# Reading a Binder Interface, One Mutant at a Time

The target is a bacterial protein annotated as a plasmid stabilization system; the sequence may be only one domain of it.

Target sequence: MTFKDVYILKDAVNDLEDGKIFYDQQELGVGDYFWDSVLADMESLMIHAGIHKKSNALHQMLAKRFPYVIYYEIKNDIVYVVAVLPMRRNPVWIIKKLEERS

The site studied here mixes several kinds of surface. Y23, V30, Y33 and D36 lie on helices, Q60 and L62 on strands, and Q25, E27, G29, K53, K64, R65, F66, P67, M87, R88 and P91 in loops. Greasy and aromatic patches therefore sit beside positive charges, with a few acids at the edge.

The binder is a 78-residue minibinder with two main helices and a loop at its start.

Starting binder: QDDEDDLDESEEEVFDFLMEEFEDLIKEFIEALRAARDNPELKKRVRELFDDRFAEMAKIFEAFLESLNASAEFRRLQ

In silico complex, binder last:
């Protein structure tokens, strides 16, 4: 069953902005590629949401092209993306970060 | 601090290896874009050439993570 929509919460938009800036500093234009690629991954949640690993009440999906994890929850057949964080971050730091957003 | 959701020692080594491979692929991609200079058509071709490599890396990483979940589940049933 498909979902009604995928919404990117403000904090997750900020995460995307941070990643875009980081990659544009490496090479101009890579940040746009990061942004577009992760958005496409999020759009796949219209079909695939709920199949991913769940921890701390959030599902986790690996980005296809960047070492990032997309954290999301489902409410009333709508997907809400809560965070987009790098995989190499300290697990305790990630848990604290996600708790701050709930 | 040392009491986390720990991978065993060999699983940690594989994770770190795959993570480094992923980061190296991104570095290689960035260097290819840099070599394309200010040629937008060539940059587009670089993106297209790397799409399959990124997709393969992500599949390998996902398969590894799925094997970790299956392994942990199996150990629990023992």
């Amino acid at each position: 069953m498909t979902f009604k929509d995928v919404y990117i919460l403000k904090d997750a938009v900020n995460d995307l902005e941070d990643g875009k800036i980081f990659y544009d500093q490496q090479e101009l234009g890579v940040g746009d590629y990061f942004w577009d690629s992760v958005l496409a991954d999020m759009e796949s949640l219209m079909i695939h949401a709920g199949i991913h690993k769940k921890s701390n009440a959030l599902h986790q999906m690996l980005a296809k092209r960047f070492p990032y994890v997309i954290y999301y929850e489902i409410k009333n057949d709508i997907v809400y993306v809560v965070a987009v964080l790098p995989m190499r971050r300290n697990p305790v730091w990630i848990i604290k970060k996600l708790e701050e957003r709930s | 601090q040392d009491d986390e959701d720990d991978l065993d020692e060999s699983e940690e080594e594989v994770f770190d290896f795959l993570m480094e491979e992923f980061e190296d692929l991104i570095k290689e991609f960035i260097e290819a874009l840099r070599a394309a200079r200010d040629n937008p058509e060539l940059k587009k071709r670089v993106r297209e050439l790397f799409d399959d490599r990124f997709a393969e890396m992500a599949k390998i990483f996902e398969a590894f993570l799925e094997s970790l979940n299956a392994s942990a589940e199996f150990r629990r049933l023992q």

All structures and outcomes below are computed, not measured, and may be mistaken. The starting design has no dependable predicted pose, so its contacts are unknown. It serves as the first baseline, and each mutant is compared with the best design so far.

## F15S + F22L + I30M

What happens when three helix 1 positions change together? F15 swaps an aromatic ring for a small polar group, F22 becomes leucine, and I30 becomes methionine. None has a known target contact beforehand.

Predicted affinity falls, and the baseline stays. The mutant has no reliable pose either, so contacts cannot explain the drop. One possibility is that losing two aromatic rings costs greasy surface.

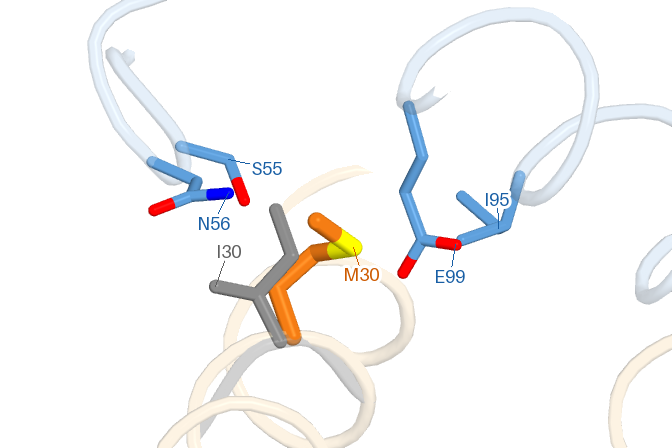
Close-up of I30M with the old binder laid onto the new pose, the old side chain in gray, the new one in orange and the target's S55, N56, I95 and E99 in blue. Each close-up shows one of several predicted models, with close polar atoms joined by dashes; a bond that most other predictions lack is treated as absent in the text.

## E4A + E20G + R34F + A58S

Now the replacements spread out: E4 in the first loop, E20 and R34 in helix 1, and A58 in helix 2. Can trimming two acids, trading a positive charge for a ring and adding a small hydroxyl help a binder whose contacts are still unknown?

The mutant is inferior by the score, and the baseline stays. Again no trustworthy pose appears, so the cause remains open.

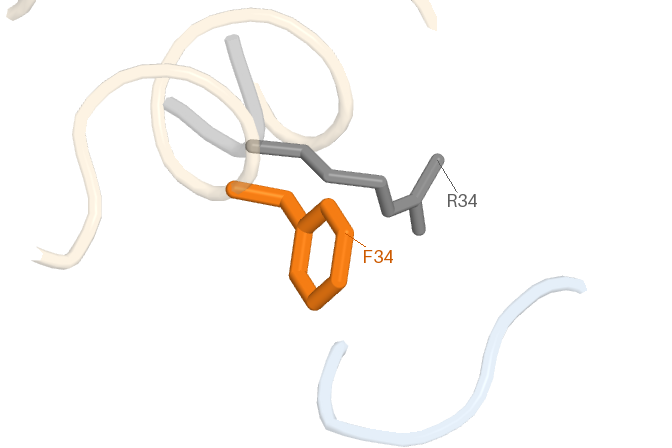
Close-up of R34F with the old binder laid onto the new pose, where no target residue is close enough to be drawn.

## D2N + E4L + L33M

Two acids in the first loop give way, D2 to neutral asparagine and E4 to greasy leucine, while L33 in helix 1 becomes methionine. Would you expect less negative charge to matter?

Predicted affinity rises by a large margin, and all three replacements enter the baseline. A dependable pose now appears. M33 rests against the target's V30, N2 lies near K53 and Q60, and L4 grazes R88 and R89. Greasy contact at M33 probably helps, but the three changes cannot be separated.

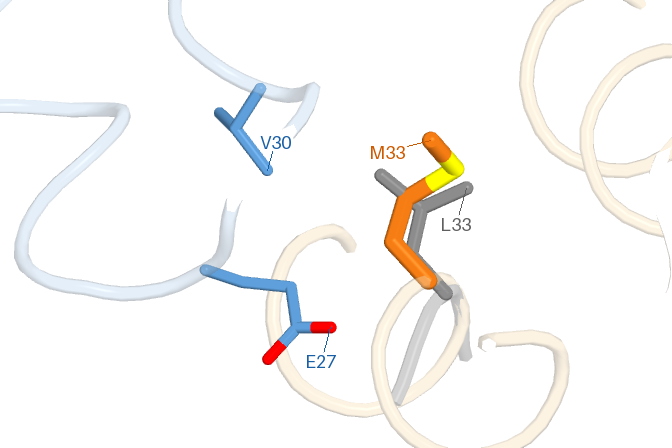
Close-up of L33M with the target's E27 and V30.

## Q1N + N2H + E12Q

In the new baseline, Q1 makes a backbone hydrogen bond to the target's K53 and S55, N2 lightly touches K53 and Q60, and E12 in helix 1 pairs its charge with R89. What if E12 loses that charge while the two loop residues also change?

The mutant is expected to reduce affinity, so the baseline stays. Q12 has no lasting target contact, N1 only brushes Q60 and P91, and H2 stays near K53 and Q60. D16 also loses its salt bridge with R89, although E23 gains one with R88. Weaker charge pairing at R89 may contribute.

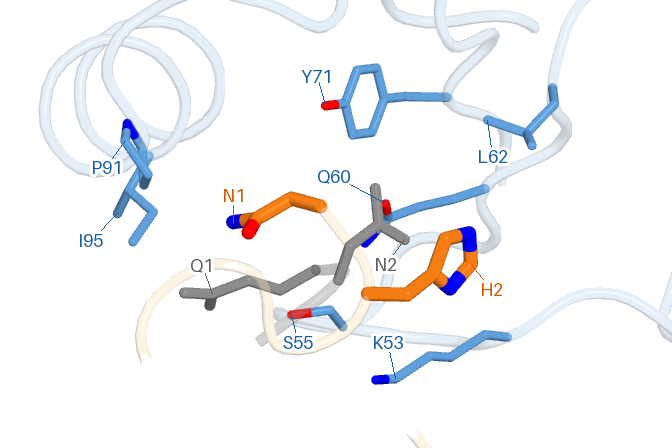
Close-up of Q1N and N2H with the target's K53, S55, Q60, L62, Y71, P91 and I95.

## Q1T + D3W + L4E + D51W

Could tryptophan do the work of an acid? D3, in the loop, has a salt bridge with the target's K53. D51, in helix 2, has one with R65 and a hydrogen bond to Y33. Both become tryptophan, while Q1 becomes threonine and L4 glutamate.

Predicted affinity is essentially unchanged, and the baseline stays. W3 lies against V69 and M87, and W51 against Y33, S37 and R65. T1 keeps a backbone hydrogen bond to K53, and E4 barely reaches P91. New aromatic contact may offset the lost charge pairs.

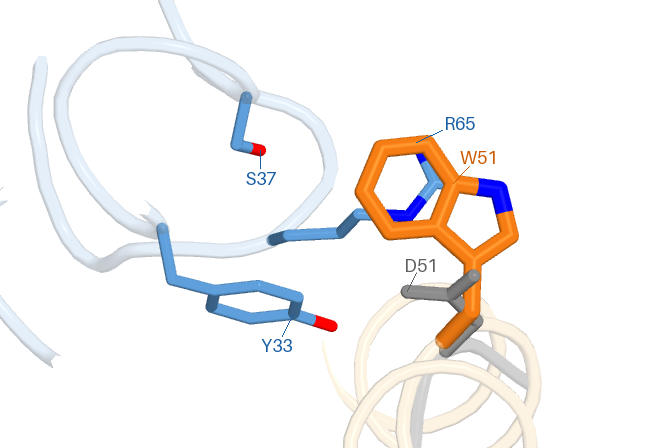
Close-up of D51W with the target's Y33, S37 and R65.

## L4N + E12N + F29Y

F29 in helix 1 sits against the target's V30 and Y33, E12 pairs with R89, and L4 skims R88 and R89. Does a hydroxyl on the ring at 29 matter when the other two side chains turn into asparagine?

The mutant is predicted to destabilize the complex strongly, and the baseline stays. The whole pose shifts: Y29 keeps Y33 but loses V30, N12 only grazes R89, and N4 touches V92 lightly. Adding polarity beside greasy V30 is a plausible cost, but the shift blurs the comparison.

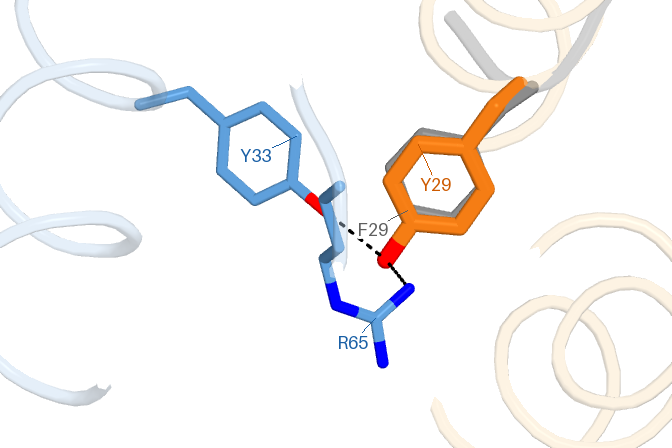
Close-up of F29Y with the old binder laid onto the new pose and the target's Y33 and R65.

## E23D + R34K + A55E

Here E23, which has no steady contact, becomes a shorter acid. R34, also in helix 1, has a salt bridge with the target's E27 and a side-chain hydrogen bond to the backbone of Q26; it becomes lysine. In helix 2, A55 barely meets K64 and becomes glutamate. Is that a gain or a loss?

The mutant is superior by the score, and its three replacements join the baseline. E55 forms a salt bridge with R65, while K34 still lies along E27. The new pairing of opposite charges at R65 likely helps, though no mutant isolates it.

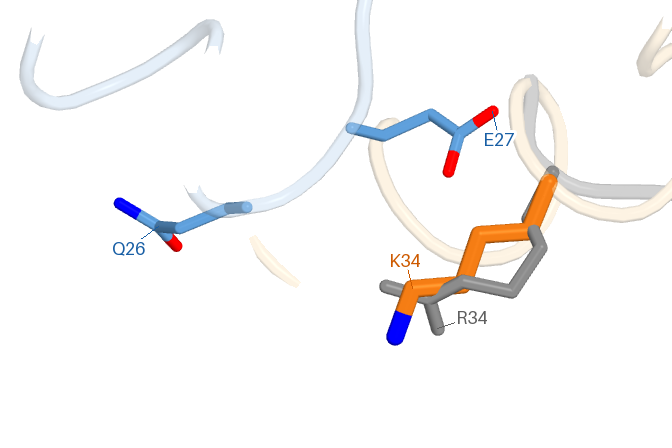
Close-up of R34K with the target's Q26 and E27.

## K43Y + F54D + E55A

What if a ring in helix 2 becomes an acid? F54 nestles against the target's Y33 and R65, beside E55 and its salt bridge with R65. F54 turns into aspartate, E55 goes back to alanine, and K43, close to L28, becomes tyrosine.

Predicted affinity falls sharply, and the baseline stays. D54 hydrogen-bonds to the backbone of R65 but no longer meets Y33, and A55 barely touches K64. Y43 adds only light contact with L28 and G29. Losing aromatic contact and a charge pair together may explain the drop.

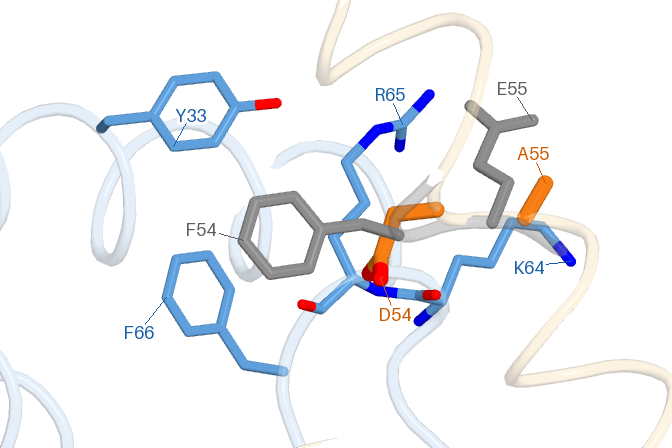
Close-up of F54D and E55A with the target's Y33, K64, R65 and F66.

## I30V + F64L + N69Q

I30 in helix 1 rests on the target's Q26 and V30. In helix 2, F64 has no steady contact, and N69 hydrogen-bonds to K53. Will slightly different sizes at all three positions pass unnoticed?

The mutant is expected to reduce affinity, and the baseline stays. V30 of the binder keeps both of I30's contacts, and L64 still has none, but Q69 only brushes K53. The weakened polar contact there may matter.

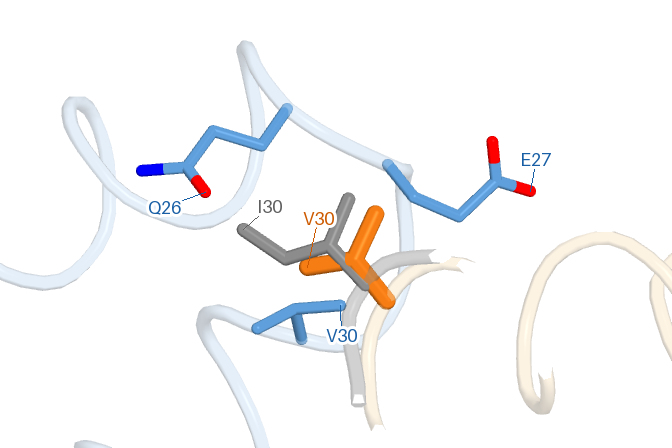
Close-up of I30V with the target's Q26, E27 and V30.

## R37E + E55R + L65F

Two charges flip. R37, in the loop after helix 1, has a salt bridge with the target's E27, and E55 has one with R65. Meanwhile L65, leaning on M87 from helix 2, becomes phenylalanine.

Predicted affinity drops by a large margin, and the baseline stays. E37 has no steady contact, and R55 brings positive charge close to positive R65. F65 still meets M87. Repulsion at R65 is a likely contributor.

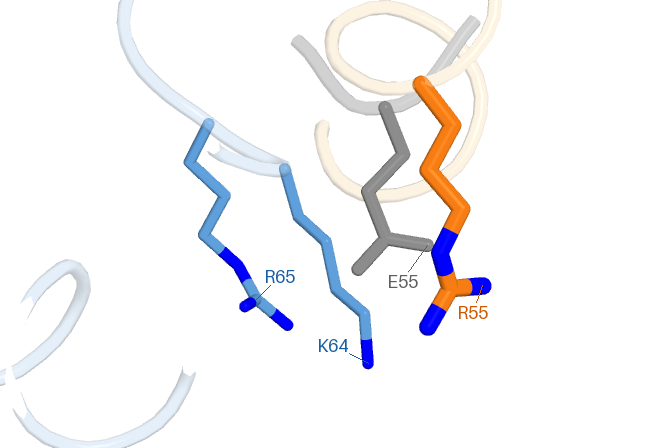
Close-up of E55R with the target's K64 and R65.

## F22L + R47E + F61Y

F22 in helix 1 covers the target's R65, F66 and P67. In helix 2, R47 lies on Y33 and pairs with D36, while F61 meets M87. Can the complex accept leucine, glutamate and tyrosine at these places?

The mutant is predicted to destabilize the complex strongly, and the baseline stays. No dependable pose survives, so there are no new contacts to compare. An acid at 47 would face acidic D36, a plausible problem.

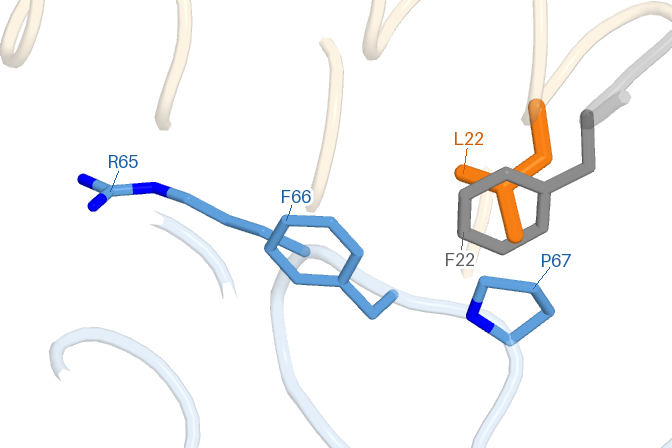
Close-up of F22L with the target's R65, F66 and P67.

## N2Q + D5V + I26L + R37K

These changes look gentler. N2 and D5 in the loop both lie against the target's P91, I26 in helix 1 against P67, and R37 pairs with E27. Does keeping the positive charge at 37 preserve that pair?

It does not: K37 has no steady contact, predicted affinity falls, and the baseline stays. Q2 only grazes Q60, V5 barely meets R89, and L26 moves to Y23. The lost charge pair and thinner loop contact may both contribute.

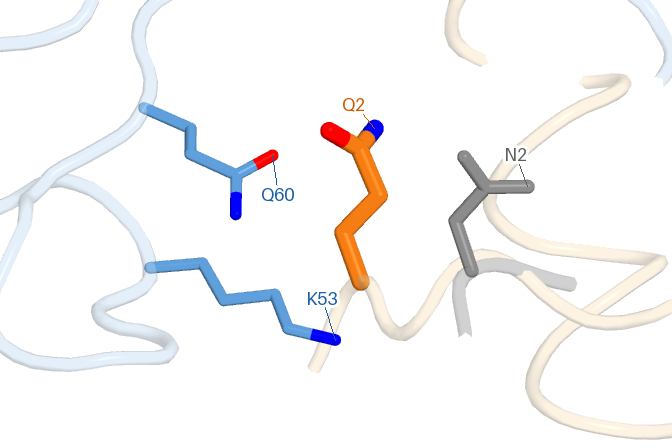
Close-up of N2Q with the old binder laid onto the new pose and the target's K53 and Q60.

## D3W + E12Q + I30K

D3 now only skims the target's K53, E12 pairs with R89, and I30 rests on Q26 and V30. What does a lysine at 30 do beside tryptophan at 3 and glutamine at 12?

The mutant is far inferior by the score, and the baseline stays. K30 hydrogen-bonds to the backbone of Q26 and lies near E27, while W3 covers V69 and M87. Yet Q12 loses its steady contact, and D16 loses its salt bridge with R89. Less charge pairing at R89 may outweigh the gains.

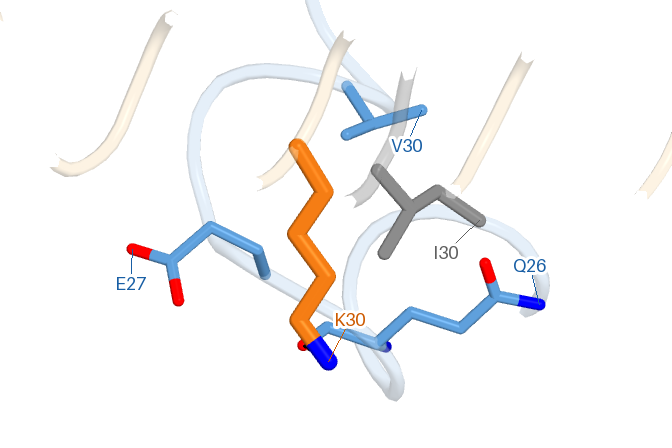
Close-up of I30K with the target's Q26, E27 and V30.

## L4E + M33L + K34R

L4 leans on the target's R89, M33 on V30, and K34 on E27. Two of these replacements restore the starting residues at 4 and 33, and the third restores arginine at 34. Is the earlier gain easily undone?

Predicted affinity falls greatly, and the baseline stays. The dependable pose disappears, leaving no contacts to explain the result. The loss of greasy contact at 4 is one candidate.

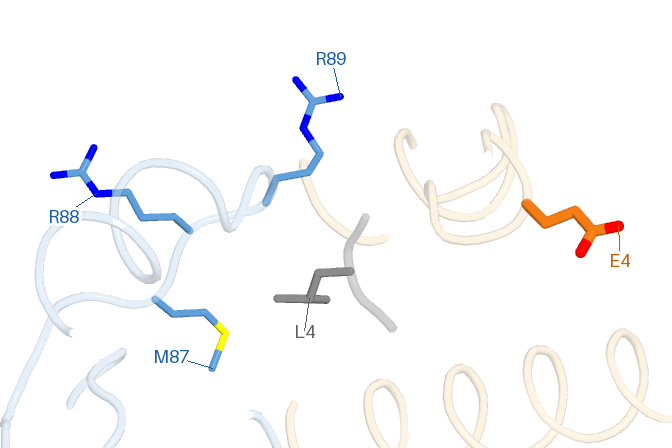
Close-up of L4E, the variant laid onto the earlier design's pose, with the target's M87, R88 and R89.

## N2H + L7M + E12Q

N2 sits on the target's P91, L7 on R89, and E12 pairs with R89. Here E12Q returns in new company, alongside histidine at 2 and methionine at 7.

The score barely moves, and the baseline stays. M7 keeps its place on R89, Q12 still touches R89 lightly, and H2 brushes S55. The retained greasy contact at 7 may cushion the lost charge.

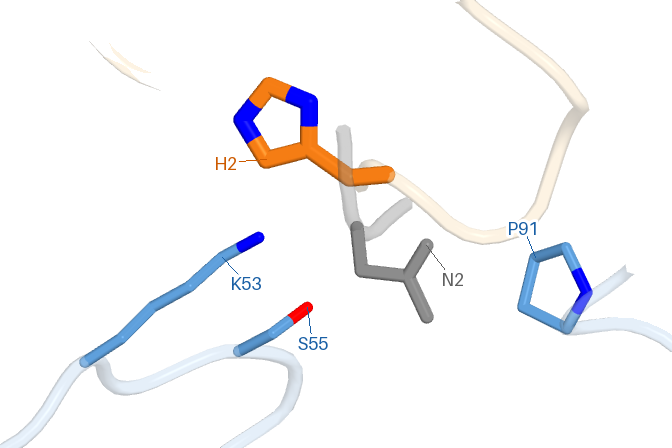
Close-up of N2H with the target's K53, S55 and P91.

## D16N + I30K + E56A + A58G

I30K also returns. This time D16 gives up its salt bridge with the target's R89, E56 in helix 2 has no steady contact to lose, and A58, resting on K64, shrinks to glycine. Which way does the balance tip?

The mutant is predicted to stabilize the complex, and all four replacements enter the baseline. K30 hydrogen-bonds to the backbone of Q25 and meets E27 and V30. F22 and I26 reach Y23, and L4 reaches M87, even though E12 also loses its salt bridge with R89. Lysine's charge suits E27, but the gain belongs to the group.

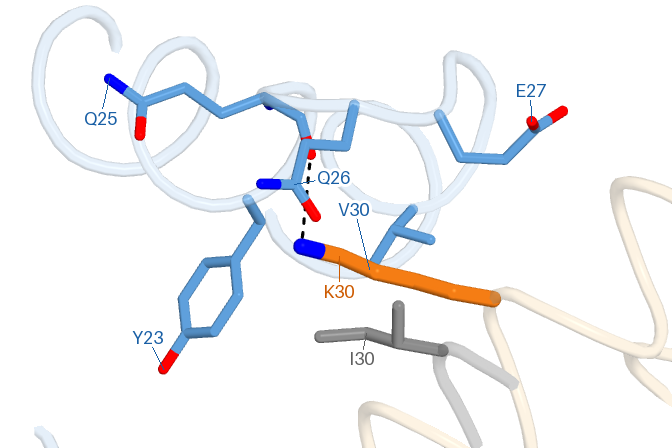
Close-up of I30K with the target's Y23, Q25, Q26, E27 and V30.

## D5H + F22G + K30Y

F22 now covers the target's Y23, F66 and P67, K30 keeps its contacts with Q25, E27 and V30, and D5 barely touches P91. What if the ring at 22 vanishes while a new one appears at 30?

Predicted affinity falls sharply, and the baseline stays. No dependable pose remains. Glycine has no side chain to cover the greasy patch, a likely part of the problem.

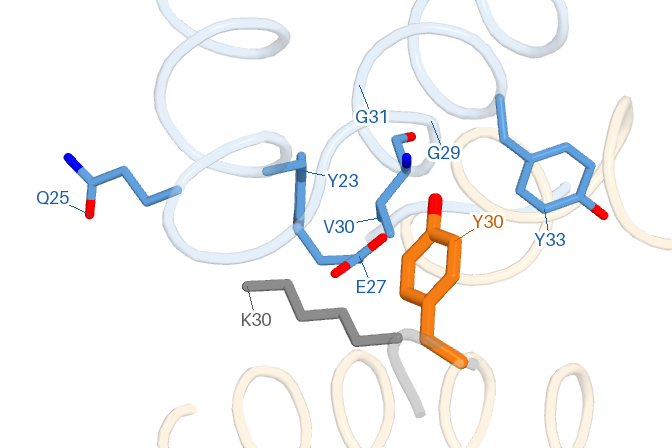
Close-up of K30Y, the variant laid onto the earlier design's pose, with the target's Y23, Q25, E27, G29, V30, G31 and Y33.

## M19A + D51E + F54K + F61L

M19 in helix 1 rests on the target's P67. In helix 2, D51 binds Y33 and R65, F54 covers Y33, R65 and F66, and F61 meets P67 and M87. Can smaller, longer or charged side chains stand in?

The mutant is expected to reduce affinity greatly, and the baseline stays. The pose is no longer dependable. Lysine at 54 would put positive charge near R65, which may hurt.

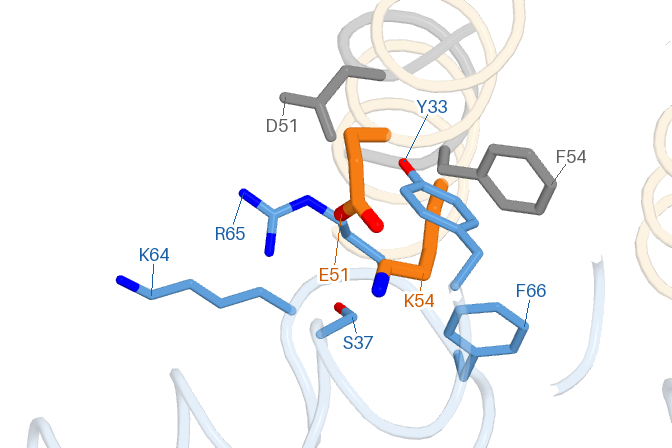
Close-up of F54K and D51E, the variant laid onto the earlier design's pose, with the target's Y33, S37, K64, R65 and F66.

## N2D + L4E + R47K + G58Y

N2 grazes the target's Q60, L4 sits on M87, R47 pairs with D36 and lies on Y33, and G58 barely touches L62 and K64. What follows from acids at 2 and 4, lysine at 47 and a bulky ring at 58?

The mutant is far inferior by the score, and the baseline stays. Its pose is not dependable either. Tyrosine may simply be too large where glycine fits, but the changes cannot be separated.

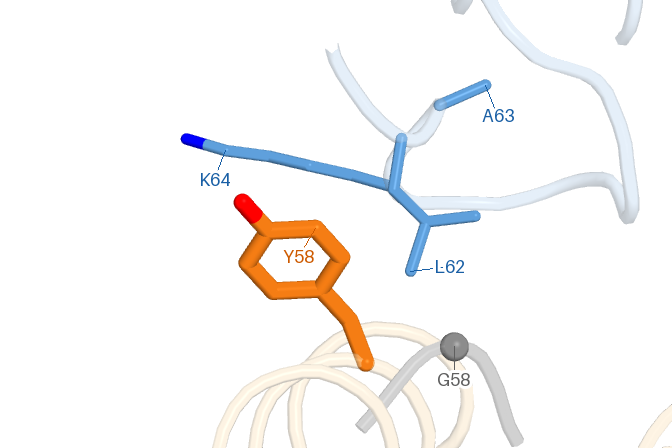
Close-up of G58Y with the target's L62, A63 and K64.

## The best design

The mutant with D16N, I30K, E56A and A58G remains the best, built on the two earlier sets of accepted replacements. It is predicted to bind far better than the start.

Final binder: QNDLDDLDESEEEVFNFLMEEFDDLIKEFKEAMKAARDNPELKKRVRELFDDRFEAMGKIFEAFLESLNASAEFRRLQ

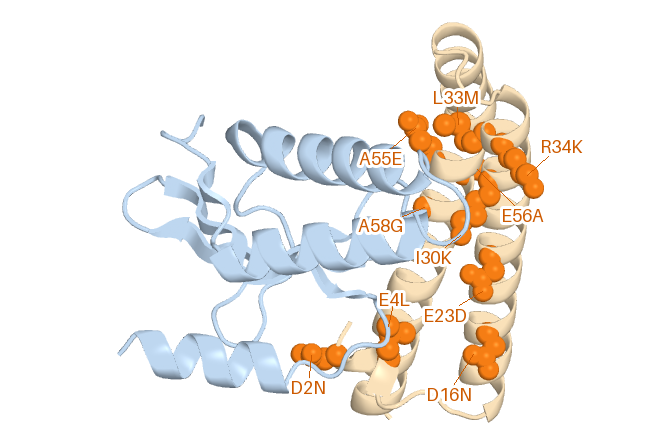
The whole final complex, target in pale blue and binder in pale orange, with the side chains that differ from the start as orange spheres.

## What this target wants from a binder

The predictions favor a greasy, aromatic core. F22, F54 and F61 cover the target's Y23, Y33, F66, P67 and M87, with F15, M19, I26, F29 and L65 adding to it. Every replacement tried at 22, 54 and 61 comes with a drop, though always in company.

Around that core, charges should oppose those of the target. E55 facing R65 has the most consistent support: gaining it accompanies a rise, and alanine or arginine there accompanies large drops. R47 facing D36 also looks valuable, since neither glutamate nor lysine keeps the pose. K34 near E27 is favored over arginine in both directions tried, again within groups.

Other positions depend on context. K30 appears in both a better and a much worse mutant. D51 can become tryptophan without a clear change, yet glutamate there arrives with a large drop. Leucine at 4 seems helpful, though glutamate is once tolerated. Pairing with R89 through E12 and D16 looks dispensable, since the best design lacks it.

The things to avoid are polar or charged side chains at 54, positive charge at 55, acid at 47 and, more tentatively, bulk at 58.